Side-chain preferences of a nanobody against an Asgard DUF2283 protein

A tyrosine on a strand, just ahead of a short, charged loop, is the landmark of this site on a DUF2283 domain-containing protein from the Asgard group. Acidic strand residues and a partly nonpolar helical surface complete the site. All structures here were generated by a model, and effects on binding were predicted from them, not measured.

The target, possibly one domain of the protein: MNISYDRVADALYIKFSNENIAESDEISDGIILDYNKDGKIIGIEILNYSKRNIDLNKLIMLHEEEIVAEVAVCR

The starting nanobody: QVQLVESGGGLVQAGDSLRLACAASGITFSLYNMGWFRQAPGKEREYIARIGFNGRPTYYADSVKGRYTISRDNAKNTAYLQMNSLKPEDTANYYCAAATILYLPPDEEGYAYWGQGTQVTVSS

The predicted pose of the binder on its target:
Amino acid sequence: MNISYDRVADALYIKFSNENIAESDEISDGIILDYNKDGKIIGIEILNYSKRNIDLNKLIMLHEEEIVAEVAVCR
Amino acid sequence: QVQLVESGGGLVQAGDSLRLACAASGITFSLYNMGWFRQAPGKEREYIARIGFNGRPTYYADSVKGRYTISRDNAKNTAYLQMNSLKPEDTANYYCAAATILYLPPDEEGYAYWGQGTQVTVSS
Repeated sequence: MNISYDRVADALYIKFSNENIAESDEISDGIILDYNKDGKIIGIEILNYSKRNIDLNKLIMLHEEEIVAEVAVCR
Repeated sequence: QVQLVESGGGLVQAGDSLRLACAASGITFSLYNMGWFRQAPGKEREYIARIGFNGRPTYYADSVKGRYTISRDNAKNTAYLQMNSLKPEDTANYYCAAATILYLPPDEEGYAYWGQGTQVTVSS
């Protein structure tokens, strides 16, 4: 798992795989799930990251399914 | 034990509407992406619609776009397919399917759980 933050875009990216993105789904404003060609999740994009109450220290301790579920309830 | 049970099928006339329901048990429904498929006699199964766990529709086949609406009610563990302006070519057995939030399936192979189907027959 690789996590990066773009300070100019205020965007956090959580990468589970180096595969190419085949489809993306914005599940809420500024929270985007990225999928490979087989439909498996490969990353999460979080826009306006600094304006959210997301505990990154908590997320890095979770499995992929738990990370997705946790981000899905964040606002 | 996971079960998906479709209901709401029947015999209707061209131009009518029907609402299908897919009741889920044995899963945490709010953590699943849901799909609808249909299969007419002698034809391959067709992927017709998909809705994300968050309640956003993510796919409609061109054959149903503008006429069908997929929705869900997580409090009732149920997905829905509203079918308007039905045509004889919509006659098929309709199936719901479920995949975990780790998958947004582009085809039927990514769905882990399937209902047994409900028949929709549209007469002219």

Numbering is sequential along each chain. Initially, the binder's CDR2 lay against the target's Glu23 to Ile27, while CDR3 reached Tyr35, the loop from Asp38 to Ile41 and the helical surface. Each step altered the parent, meaning the best design so far, and every replacement was in the binder.

The first step, Y103M, replaced a tyrosine that rested against the target's Lys40. Predicted binding was greatly reduced, and the variant could not be placed reliably on the target. A flat ring may support the hydrocarbon stem of lysine better than flexible methionine does.

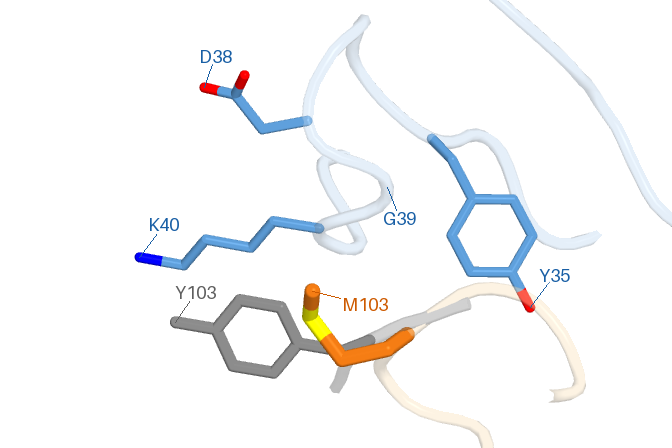
Y103M near target Tyr35, Asp38 and Lys40, with the old side chain gray, the new one orange and target residues blue. Dashes in these pictures mark polar contacts in a single prediction; the text counts only contacts that most of the models share.

P106L removed a proline in contact with the target's Asp38. The modelled interface deteriorated. Leucine only grazed the target's Glu23, Lys37 and Gly39, and the salt bridge from binder Arg50 to Glu23 disappeared. Proline may have held CDR3 in a shape that also favored neighboring contacts.

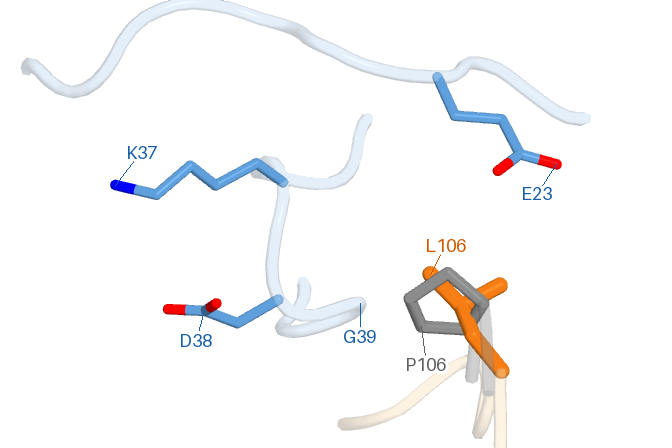
P106L near target Glu23, Lys37, Asp38 and Gly39.

R50H changed the arginine that formed this salt bridge with Glu23. It was predicted to weaken binding severely, and no dependable arrangement of the complex emerged. Histidine, shorter and mostly uncharged, probably could not maintain the pairing.

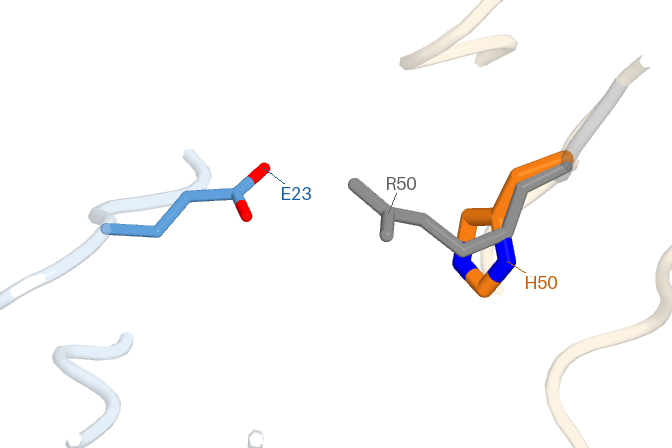
R50H, laid onto the parent's pose, beside target Glu23.

L104V shortened a leucine that lay against the target's Tyr35 and shared a backbone hydrogen bond with its Gly39. The modelled interface deteriorated sharply, leaving the binder's position uncertain. Valine branches closer to the backbone and may have filled the space poorly.

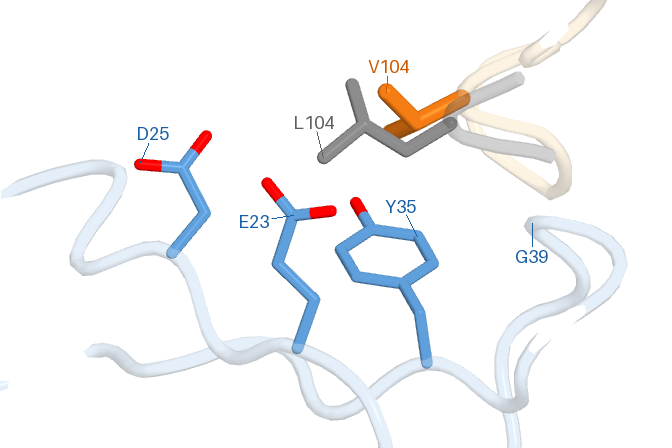
L104V near target Glu23, Asp25, Tyr35 and Gly39.

L104G removed the same side chain from Tyr35 altogether. Predicted binding again fell steeply, with no trustworthy pose. Glycine offers no side-chain packing and may have loosened the backbone facing Gly39.

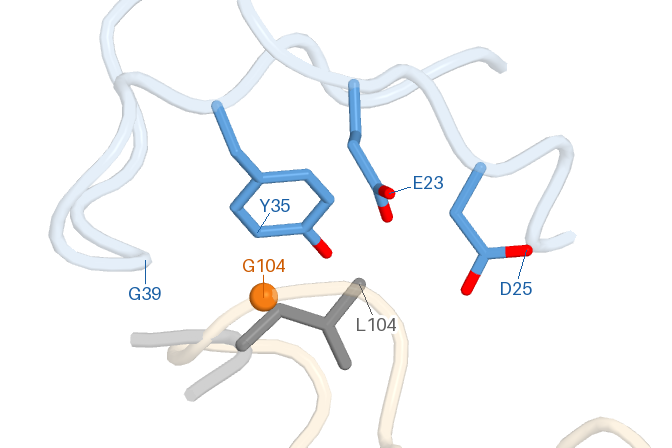
L104G near target Glu23, Asp25, Tyr35 and Gly39.

In T58E, glutamate took the place of a threonine that merely brushed the target's Glu23 and Asp25. This was predicted to weaken binding greatly. The complex was too uncertain to assign contacts, but repulsion from those acidic residues is a plausible cause.

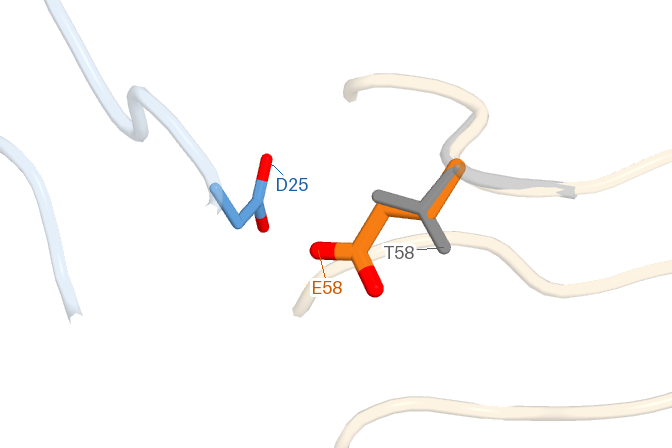
T58E, laid onto the parent's pose, beside target Asp25.

I101F enlarged an isoleucine that touched Val68 and Ala69 on the target's helical surface. The modelled interface improved, and the variant became the parent. Phenylalanine kept those contacts, reached Val73 and gained a backbone hydrogen bond to Tyr35. Binder Leu31 also met Val73, while binder Phe53 traded the target's Ala72 for Leu33. The ring probably covered this nonpolar patch more fully, although the surrounding adjustments may have contributed.

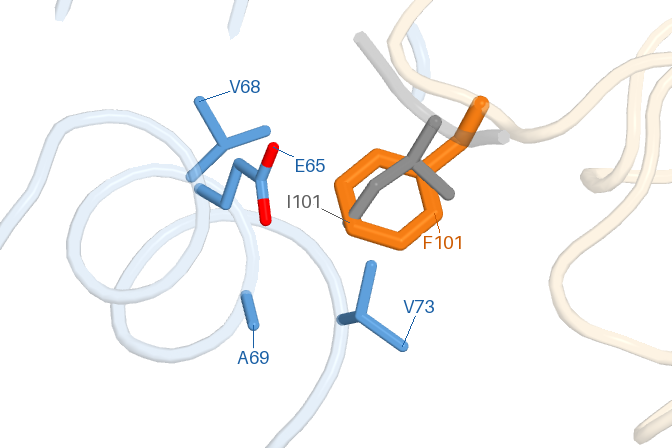
I101F near target Glu65, Val68, Ala69 and Val73.

L104Y put an aromatic ring in place of the leucine, which now touched the target's Glu23 as well as Tyr35 and retained its bond to Gly39. Predicted binding was much reduced, and the model gave no convincing placement. With smaller residues also disfavored, the space appeared to demand a close match to leucine's shape.

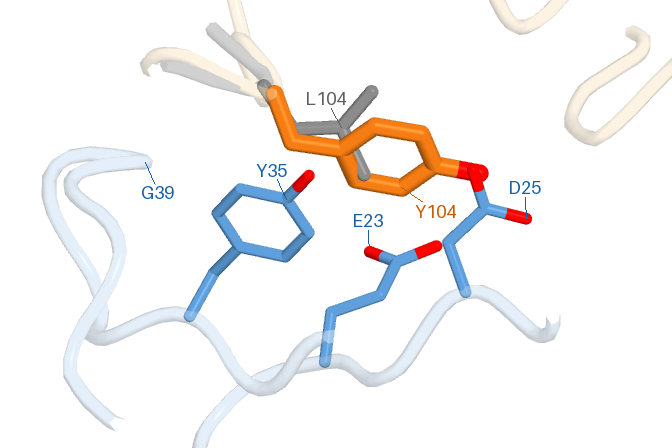
L104Y near target Glu23, Asp25, Tyr35 and Gly39.

N54S replaced an asparagine that leaned on the target's Ile27 and hydrogen-bonded to its backbone. The replacement was predicted to strengthen binding and was carried forward. Serine still touched Ile27, without the hydrogen bond; binder Phe53 regained Ala72, and binder Leu31 left Val73. A smaller residue may have let CDR2 settle more comfortably, though the contacts did not establish this.

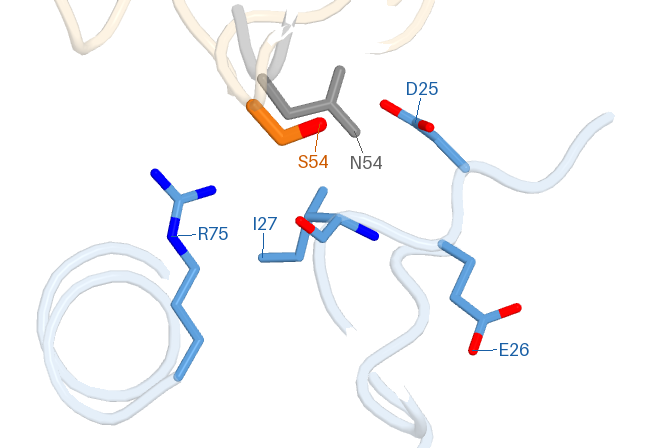
N54S near target Asp25, Glu26, Ile27 and Arg75.

T100D altered a CDR3 threonine that had no persistent contact with the target. Predicted binding improved, so the parent now carried I101F/N54S/T100D. Aspartate made no lasting contact either, and the gain was left unexplained, although an effect on loop shape is possible.

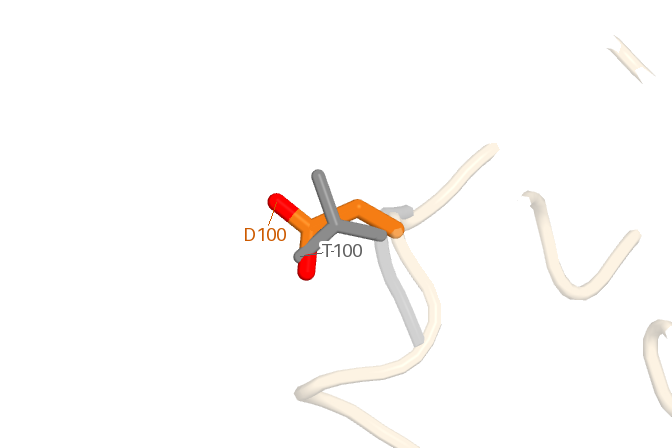
T100D, with no target residue close enough to be drawn.

D107S exchanged an aspartate that likewise had no stable partner on the target. The modelled interface was essentially unchanged, and the parent was retained. Serine also stayed clear, suggesting that the charge here mattered little.

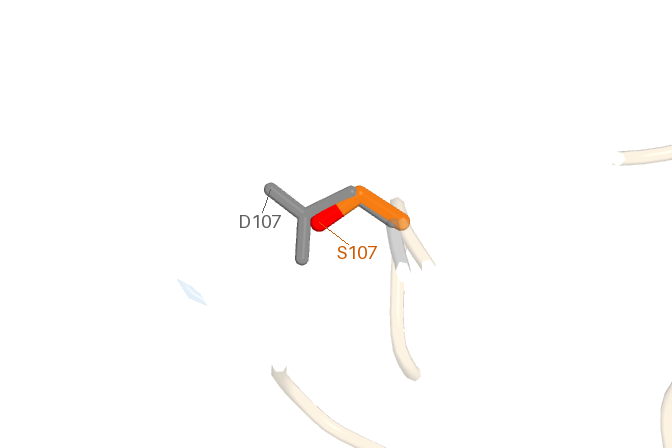
D107S, with no target residue close enough to be drawn.

L102N made a polar residue of a leucine that nestled against the target's Ile41, Glu65 and Val68 and formed a backbone hydrogen bond with Ile41. Predicted binding was reduced. Asparagine preserved the bond and touched Ile41 and Glu65, but lost Val68. Its amide was probably a poor substitute on this largely nonpolar surface.

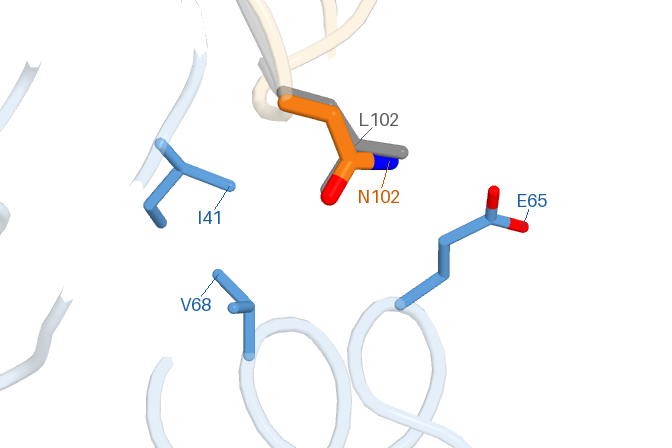
L102N near target Ile41, Glu65 and Val68.

Y103F removed only the hydroxyl from the tyrosine lying against the target's Lys40. Predicted binding stayed about the same, and the parent kept tyrosine. Phenylalanine maintained the contact. Together with the methionine result, this suggested that the ring mattered and the hydroxyl was dispensable.

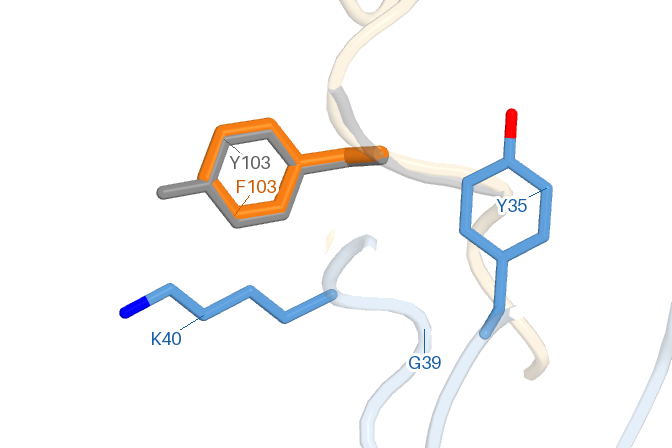
Y103F near target Tyr35, Gly39 and Lys40.

L102K introduced a positive charge where leucine touched the target's Ile41, Glu65 and Val68. The modelled interface deteriorated. Lysine kept the backbone bond and met Glu65 without forming a salt bridge, but no longer packed against Ile41 or Val68. As with asparagine, lost nonpolar contact was the likely cost, despite the nearby acid.

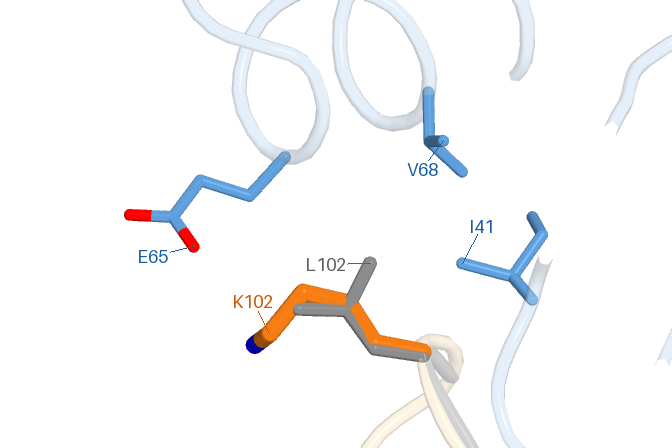
L102K near target Ile41, Glu65 and Val68.

S54P placed proline where serine touched the target's Ile27. It was predicted to weaken binding. The Ile27 contact persisted and so offered no explanation; proline's rigid backbone may have suited the CDR2 turn less well.

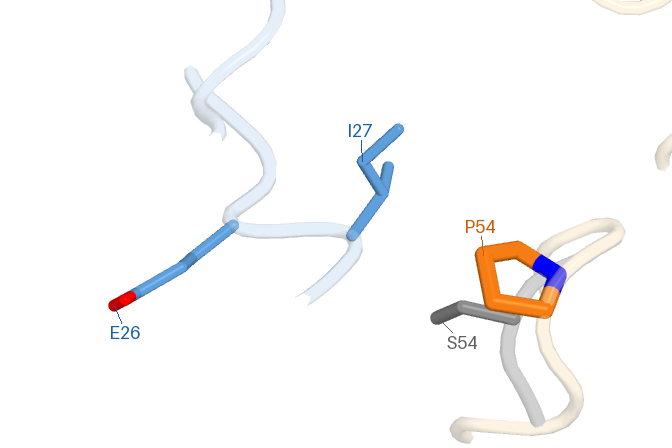
S54P near target Glu26 and Ile27.

L104V was then applied to the current parent, whose leucine contacted the target's Glu23, Tyr35 and Gly39. Predicted binding dropped markedly. This time the complex could be interpreted: valine kept Tyr35 and the backbone bond to Gly39 but lost Glu23. The bond alone was evidently insufficient, consistent with a need for leucine's reach and shape.

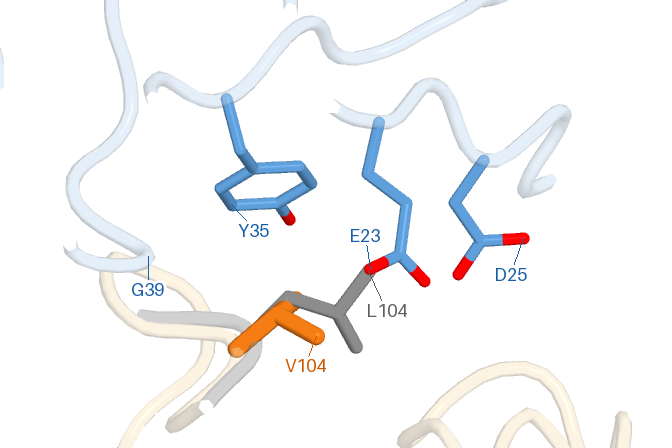
L104V in the updated parent, near target Glu23, Asp25, Tyr35 and Gly39.

L104G stripped that leucine from between Glu23 and Tyr35 in the same parent. The modelled interface deteriorated severely, and the binder had no well-defined position. The gains made elsewhere apparently could not compensate for the missing side chain.

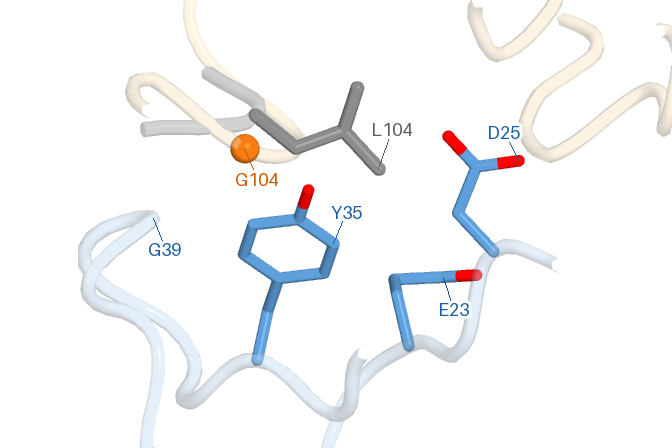
L104G in the updated parent, near target Glu23, Asp25, Tyr35 and Gly39.

The best design was N54S/T100D/I101F, which had a confidently modelled interface and much better predicted binding than the starting nanobody.

Its sequence: QVQLVESGGGLVQAGDSLRLACAASGITFSLYNMGWFRQAPGKEREYIARIGFSGRPTYYADSVKGRYTISRDNAKNTAYLQMNSLKPEDTANYYCAAADFLYLPPDEEGYAYWGQGTQVTVSS

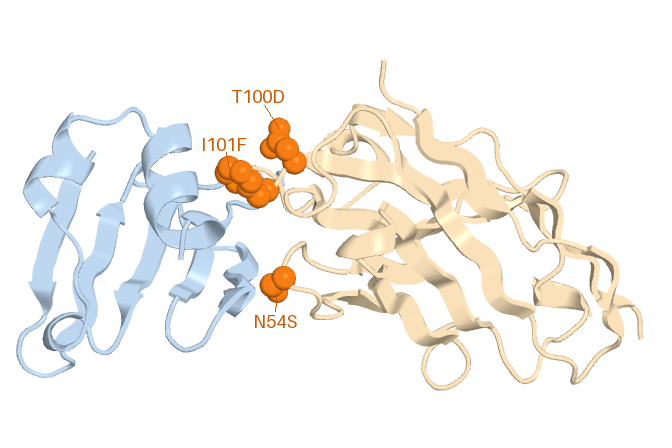
The final complex, with the target pale blue, the binder pale orange and the side chains that differ from the start as orange spheres.

Overall, the predictions favored a binder whose CDR3 backbone paired with the target's Gly39 and Ile41 and carried well-fitted hydrophobic side chains. These were phenylalanine at 101 over Val68 and Ala69, leucine at 102 against Ile41 and Val68, an aromatic ring at 103 along Lys40, and leucine at 104 against Tyr35, with proline at 106 beside Asp38. Aspartate was preferred to threonine at 100, for no evident reason.

In CDR2, the favored arrangement paired Arg50 with the target's Glu23 and placed a small serine at 54 beside Ile27. Binder Arg56 bridged to Asp25 and Phe53 covered Ile27, Leu33 and Ala72, though neither was varied. The predictions argued against resizing Leu104, putting polar residues at 102, losing the ring at 103 or the arginine at 50, adding proline at 54 or removing it at 106, and bringing negative charge to 58, beside the target's acidic strand.